Shaping a minibinder for a UrcA family protein

The target is a UrcA family protein from Robiginitomaculum sp., possibly one domain of it: MRHLLAVFGILAMGTPAMADGSNSKCVRTYELRDFQSLDDYHVLITGRTLSEMYLVTMRRSCRDIDFSSRLITTFANRRVCPPFIEHIQSEDDLCAVKWIQEVSSRDEAKALASEDMKARATAKAEKKARKHKTDDDS

The starting design is a 65-residue minibinder: QYKIEEIEDENGIVYHIVTYRKKNGDTITYIYYRYYDKKKKKYYDAYEHYINGKFEDKEIEPAKQ

Predicted structure:
């Protein structure tokens, strides 16, 4: 009788792509212990231990999270990988998640959020300038 | 509450559709899918956002791999 070895499906690591300021990694969040909205686009989640911290970046502004007594997500206690099809439920919105990444500290989370907000502001200013130029030419 | 649906089209593209209704009566839809760009020879991940069936926004990223 032959044996059933060679039944393994471990994908090699994907890519260490650090090019666009966000990491493509699978994450597994455990039971939520605490959460803090850092700004309209970023939520810091603390897992069961203090070393389990996750920065969640939203696709759009998600202001209502600050008024919730608890965080309801689609990714709690699950392993999730890019592309993220995950959401955070607020009072009246189901806010779409753009990125979830593990962070080593609150300071790291705040720095990453700040850099993302700067990038968003730059992109908005460039879009406004391009629209203004187009309107003048028309 | 919200609803999650998966629909496959004739080309084999699988759409993940998330729909919910706001208190003001608006229906919000997110559509996620992966497609192949033959010209660039790469897979892309797309996110689309609709309010009451009207397109609002789209984000596209190269698929990792």
């Amino acid at each position: 009788m032959r044996h059933l070895l060679a039944v393994f499906g471990i994908l090699a690591m994907g890519t260490p792509a650090m090019a666009d300021g966000s990491n493509s990694k699978c994450v597994r969040t455990y039971e939520l212990r605490d959460f803090q909205s850092l700004d309209d686009y970023h939520v810091l989640i603390t897992g069961r231990t203090l070393s389990e911290m996750y920065l969640v970046t939203m696709r759009r502004s998600c202001r209502d999270i600050d008024f919730s007594s608890r965080l309801i997500t689609t990714f709690a206690n699950r392993r999730v990988c890019p592309p993220f099809i995950e959401h955070i439920q607020s009072e009246d919105d189901l806010c779409a998640v753009k990125w979830i990444q593990e962070v080593s500290s609150r300071d790291e989370a705040k720095a990453l959020a700040s850099e993302d907000m700067k990038a968003r502001a730059t992109a908005k200013a460039e879009k406004k300038a391009r629209k203004h130029k187009t309107d003048d030419d028309s | 509450q919200y609803k999650i649906e998966e629909i496959e089209d004739e080309n084999g593209i699988v759409y993940h559709i998330v729909t919910y209704r706001k208190k003001n009566g608006d229906t919000i839809t997110y559509i996620y899918y992966r497609y192949y760009d033959k010209k660039k020879k790469k897979y892309y991940d797309a996110y689309e956002h609709y309010i009451n069936g009207k397109f609002e926004d789209k984000e596209i990223e190269p698929a990792k791999q």

The site spans the target's P83 to K98, in loops and strands, along with loop residues R59 and R60. The binder meets it mostly with strand residues: its Y20, Y30, Y32 and Y47 lie against the target, while its D57, E59 and E61 pair with the target's R60, R59 and K98, respectively. All structures and binding effects here are computed, and none is measured.

Each step makes several replacements in the running best, which is at first the starting design. Replacements always name binder residues.

Step 1 is K22Q/Y32L/E59D, and its predicted binding seems far weaker than for the running best. No reliable pose emerges, so only the old contacts offer clues. The binder's K22 and E59 form salt bridges with the target's D93 and R59, and its Y32 hydrogen-bonds to the target's H87. Glutamine lacks the charge, aspartate has less reach, and leucine cannot make that hydrogen bond.

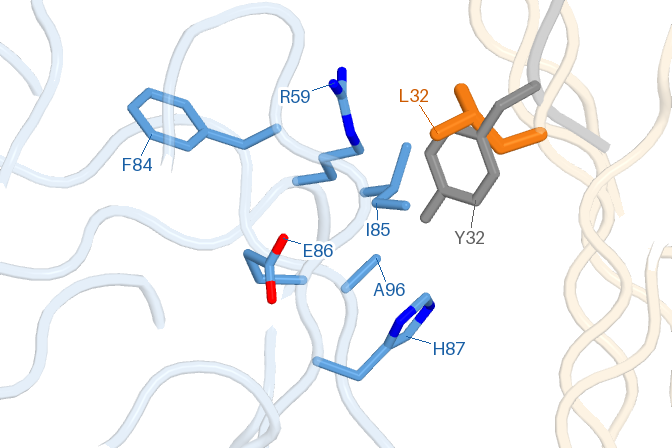
Y32L near the target's I85 and H87, with the old side chain gray, the new one orange and target residues blue. Dashes in these pictures mark polar contacts in a single prediction; the text follows the consensus of the predictions, so the two can differ.

Step 2, Y20L/Y30V/D57Y, has a strongly unfavorable predicted effect on binding. Both original tyrosines pack against the target and hydrogen-bond to the backbone of its L94, while the binder's D57 pairs with the target's R60. The variant has no dependable pose, perhaps because two smaller side chains leave gaps just as a charge pair disappears.

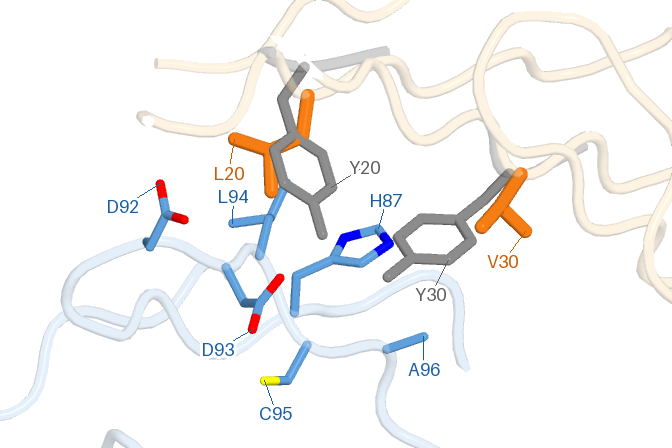
Y20L/Y30V laid onto the earlier pose, near the target's H87, D93, L94 and A96.

With D57S/E59Q/E61K in step 3, modelled binding suffers greatly. The binder loses the acids that face the target's R60, R59 and K98, and cannot be placed with confidence. A likely reason is that this positive patch now meets neutral side chains and a repelling lysine.

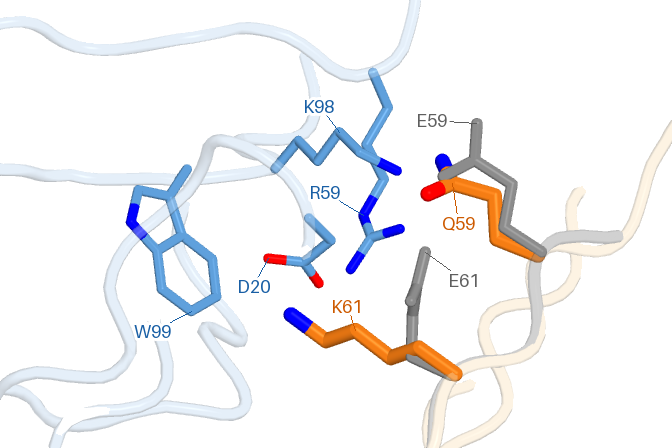
E59Q/E61K laid onto the earlier pose, near the target's R59 and K98.

Step 4, K22G/Y47F/E61Q, is predicted to bind less well than the running best. The binder's F47 packs against the target's R59 and A96 just as tyrosine does. However, the salt bridges to the target's D93 and K98 vanish, as does a backbone hydrogen bond from the binder's K23 to the target's D92. These losses seem the likelier cause.

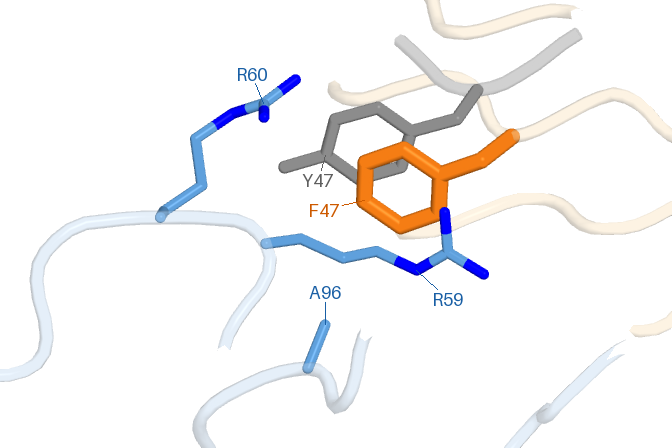
Y47F beside the target's R59, R60 and A96.

For step 5, Y2K/Y47R/E61Q, the computed effect on binding is very unfavorable, and the pose is unresolved. Positive side chains take the place of rings that rest on the target's L94 and on its R59 and A96, and the acid facing its K98 is gone. Arginine at binder position 47 may be especially awkward beside a target arginine.

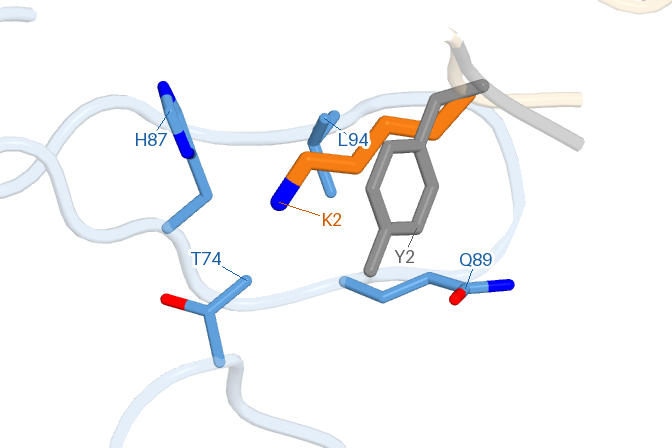
Y2K laid onto the earlier pose, near the target's Q89 and L94.

On Y32H/D45P/Y47F, step 6, the prediction is that binding suffers badly. The binder shifts, and its H32 lies against the target's R59 and I85, losing the tyrosine's contact with H87. The binder's P45 still meets the target's P83, and its F47 adds contact with the target's R60. The contacts do not explain so large a drop, though proline can disrupt a strand.

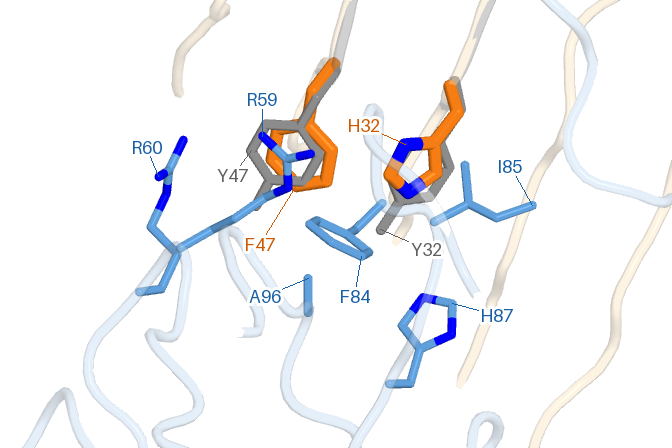
Y32H/Y47F near the target's R59, I85 and H87, with the old binder laid onto the new pose.

Expected binding strength in step 7, Y20A/Y47L/E61T, is far below that of the running best. No trustworthy pose is found. Alanine probably cannot cover the target's D93 and L94 as tyrosine does, leucine offers no flat ring to its R59, and threonine cannot form a salt bridge with its K98.

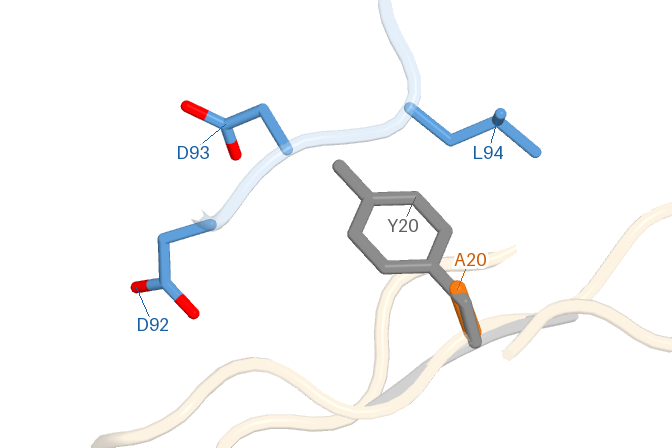
Y20A laid onto the earlier pose, near the target's D92, D93 and L94.

Step 8, Y30G/D45K/H49Y, is strongly unfavorable for predicted binding and leaves the placement uncertain. Glycine removes the ring lying against the target's H87 and A96, and tends to destabilize strands. The side chains meeting the target's P83 and R60 change as well, so the blame cannot be apportioned.

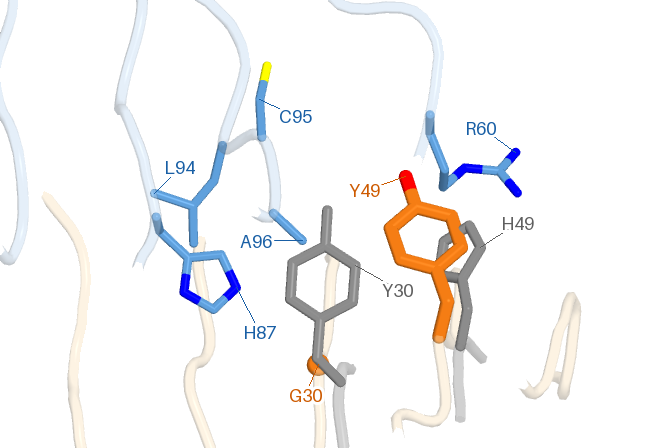
Y30G/H49Y near the target's R60, H87, L94 and A96.

With step 9, K22P/R34E/E59M, computed binding falls sharply, and no convincing pose results. The binder's R34 only grazes the target's P83, but the other two replacements remove salt bridges to the target's D93 and R59. Proline may also distort the binder's strand.

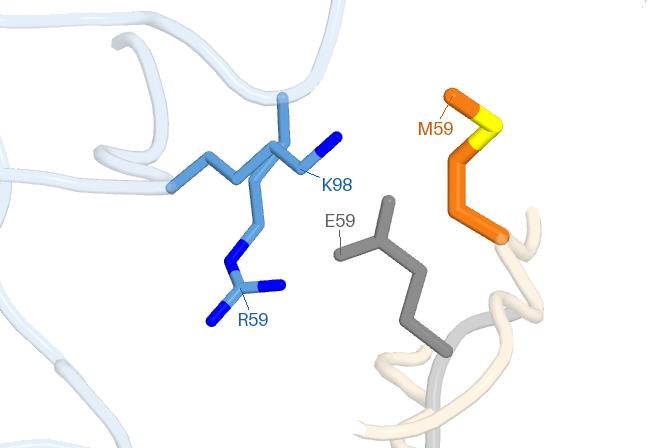
E59M near the target's R59 and K98.

The K22E/D45M/K64A variant of step 10 is modelled as binding much more weakly than the running best, again without a reliable pose. Glutamate at binder position 22 would face the target's acidic D92 and D93, a plausible source of repulsion. The side chains packing against the target's P83 and W99 are also replaced.

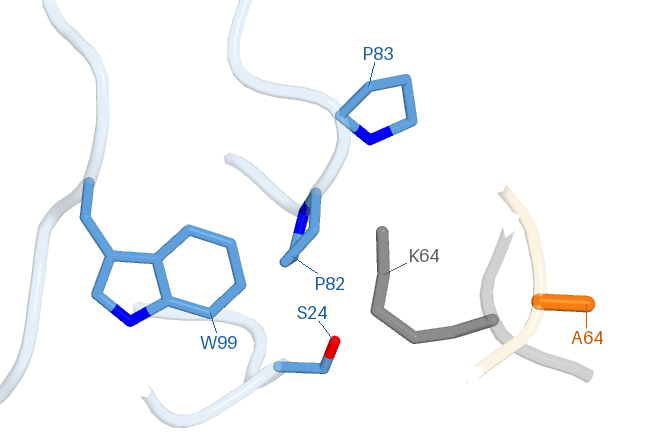
K64A laid onto the earlier pose, near the target's P83 and W99.

Step 11, Y20A/Y32F/E59L, has a markedly unfavorable predicted effect, and the binder finds no settled position. Phenylalanine keeps the ring that meets the target's I85 and H87. That conservative change comes with the loss of the ring over the target's L94 and the acid facing its R59, so it cannot be judged alone.

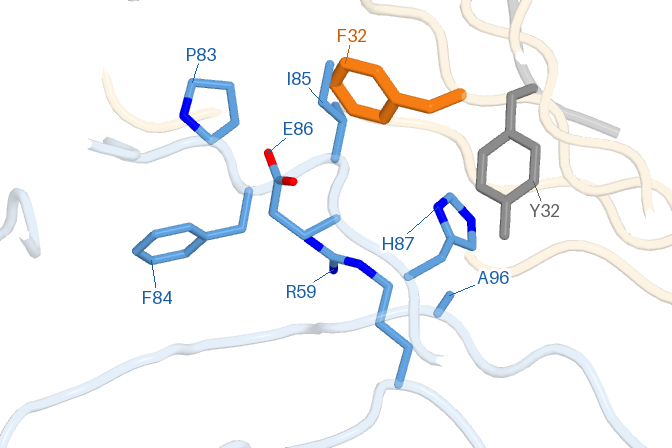
Y32F near the target's I85 and H87.

Under Y30R/R34Q/H49K in step 12, modelled binding suffers severely, with no credible pose. Arginine puts a charge where a ring packs against the target's H87 and A96. Lysine replaces a hydrogen-bonding partner of the target's R60 with a like charge. Either could account for the drop.

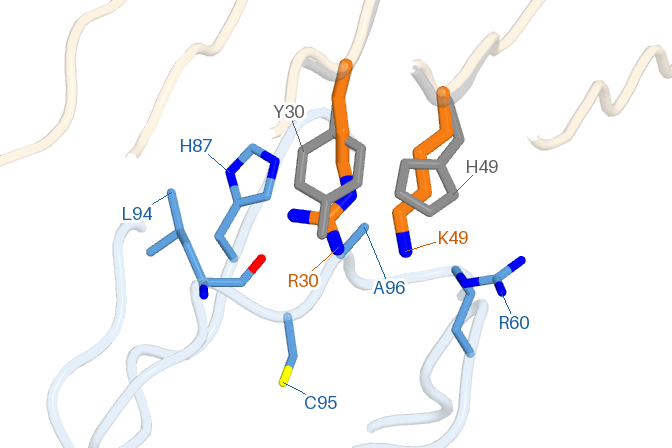
Y30R/H49K laid onto the earlier pose, near the target's R60, H87 and A96.

In step 13, Y30F/H49E/K64V, predicted binding is stronger than for the running best. The binder's F30 gives up the hydrogen bond to the backbone of the target's L94, but packs against that residue and C95 as well as H87 and A96. The binder's E49 forms a salt bridge with the target's R60 where histidine offers a hydrogen bond. Its V64 leaves the target's W99 and only brushes the target's N23. Meanwhile, the binder's Y20 loses its hydrogen bonds and gains contact with the target's Q89.

Broader packing and a matched charge plausibly outweigh the lost bonds, though no replacement is tested alone. All three carry forward in the new running best.

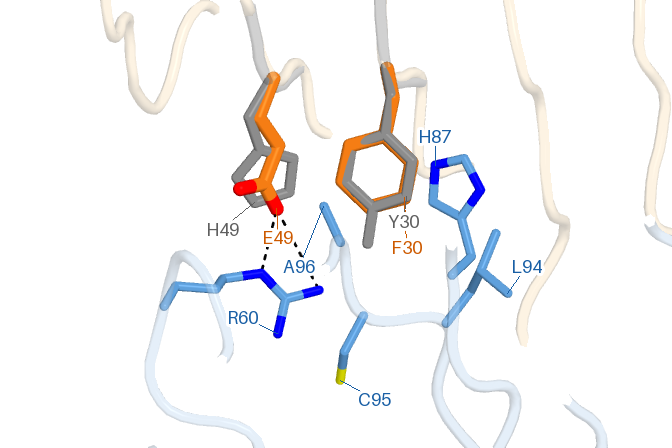
Y30F/H49E near the target's R60, H87, L94, C95 and A96, with the old binder laid onto the new pose.

Step 14, Y20I/F30W/Y32T, is very unfavorable for computed binding. The binder's W30 touches the same residues as F30, but its I20 retains only the target's L94, and its T32 only the target's I85. The pose moves. The binder's V64 gains contacts, while its V18 leaves the target's H87 and its K22 and K23 lose their hold on the target's D92. Shrinking two side chains while enlarging the one between them may spoil the fit.

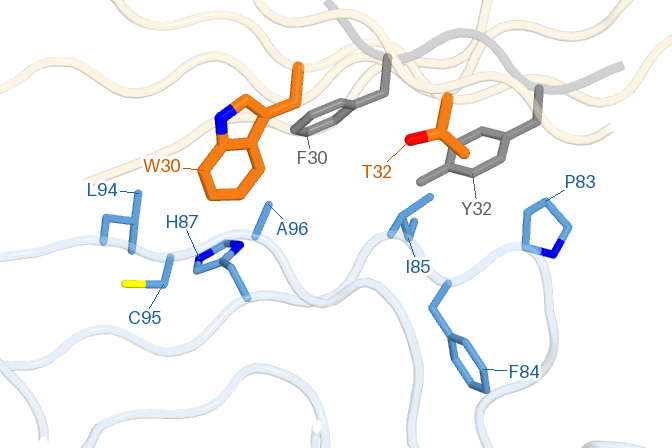
F30W/Y32T near the target's I85, H87, L94 and A96.

With Y32K/E49H/E61K in step 15, expected binding drops steeply and the pose becomes unreliable. The binder loses its ring against the target's I85 and H87, and its new salt bridge to the target's R60. Its E61 is by now only marginally in contact with the target's K98, but two added lysines near this positive patch may be repelled.

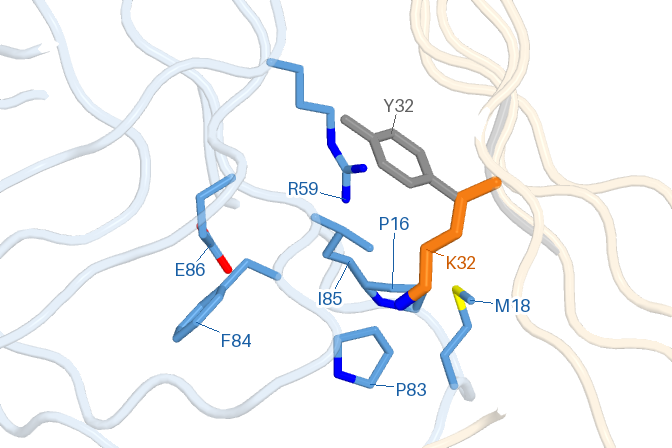
Y32K laid onto the earlier pose, near the target's R59, P83 and I85.

Predicted binding for step 16, E6T/Y20F/E49Q, comes out below the running best. Binder position 6 has no lasting target contact before or after, and its F20 keeps the tyrosine's packing while adding the target's D92. The binder's Q49, however, scarcely reaches the target's R60. Glutamine resembles glutamate in shape but lacks its charge, making the lost salt bridge the likeliest explanation.

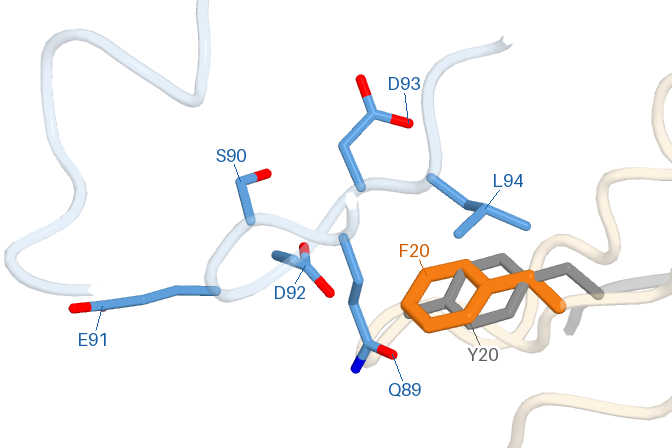
Y20F near the target's Q89, D92, D93 and L94.

Step 17, Y2P/H16E/Y47F, has a favorable predicted effect on binding. The binder's P2 still packs against the target's L94, its F47 keeps the target's R59 and A96, and its E16 largely withdraws from the target's I85. As the pose shifts, the binder's E59 gains packing against the target's R59, while its K22 stops packing against the target's D92 and its Y32 leaves the target's H87. These contacts do not clearly explain the gain. Proline may stiffen the binder's loop, and Y47F also appears in two weaker variants, so no single replacement earns the credit. All three carry forward.

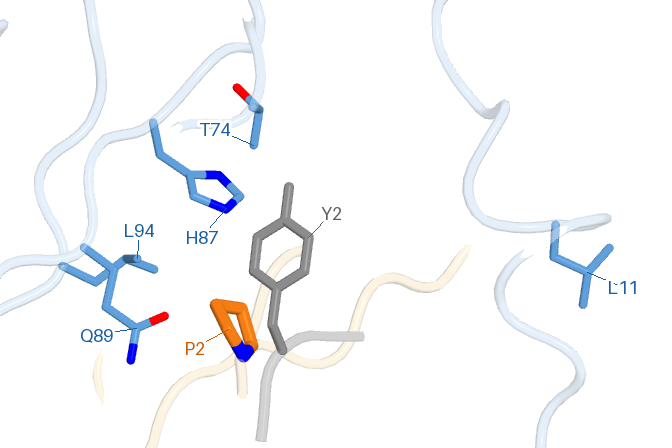
Y2P near the target's H87, Q89 and L94.

The best design overall carries Y2P/H16E/Y30F/Y47F/H49E/K64V. It has a confidently modelled interface and is predicted to bind far better than the start: QPKIEEIEDENGIVYEIVTYRKKNGDTITFIYYRYYDKKKKKYYDAFEEYINGKFEDKEIEPAVQ

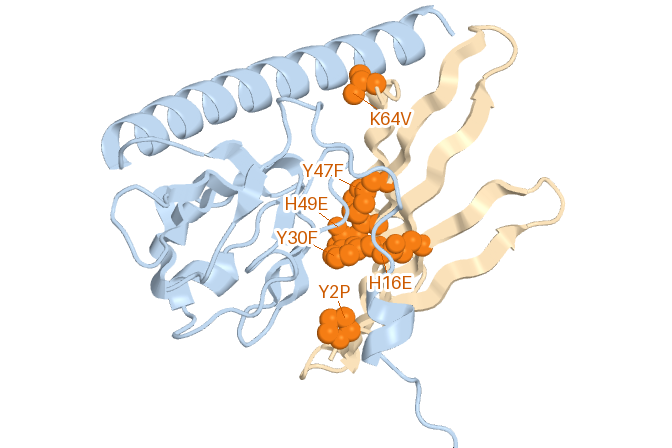
The whole final complex, with the target pale blue, the binder pale orange and side chains that differ from the start as orange spheres.

For this target, the predictions favor an aromatic binder face bordered by acids. Binder position 30 suits phenylalanine, lying against the target's H87, L94, C95 and A96, and position 47 suits an aromatic ring against its R59 and A96. The binder's Y20 packs against the target's Q89 and L94 and ends up hydrogen-bonded to Q89, while its Y32 covers the target's I85. The binder's P2, V18 and D45 add packing against the target's L94, H87 and P83, respectively. The starting tyrosine hydrogen bonds appear dispensable, since the best design lacks them.

The target's positive patch favors glutamate at binder position 49, paired with R60, and at binder position 59, paired with both R59 and K98. With the caution that every replacement is tested in combination, the predictions argue against trading the central rings for small or charged side chains, removing those acids, or placing positive charges opposite the target's R59, R60 and K98.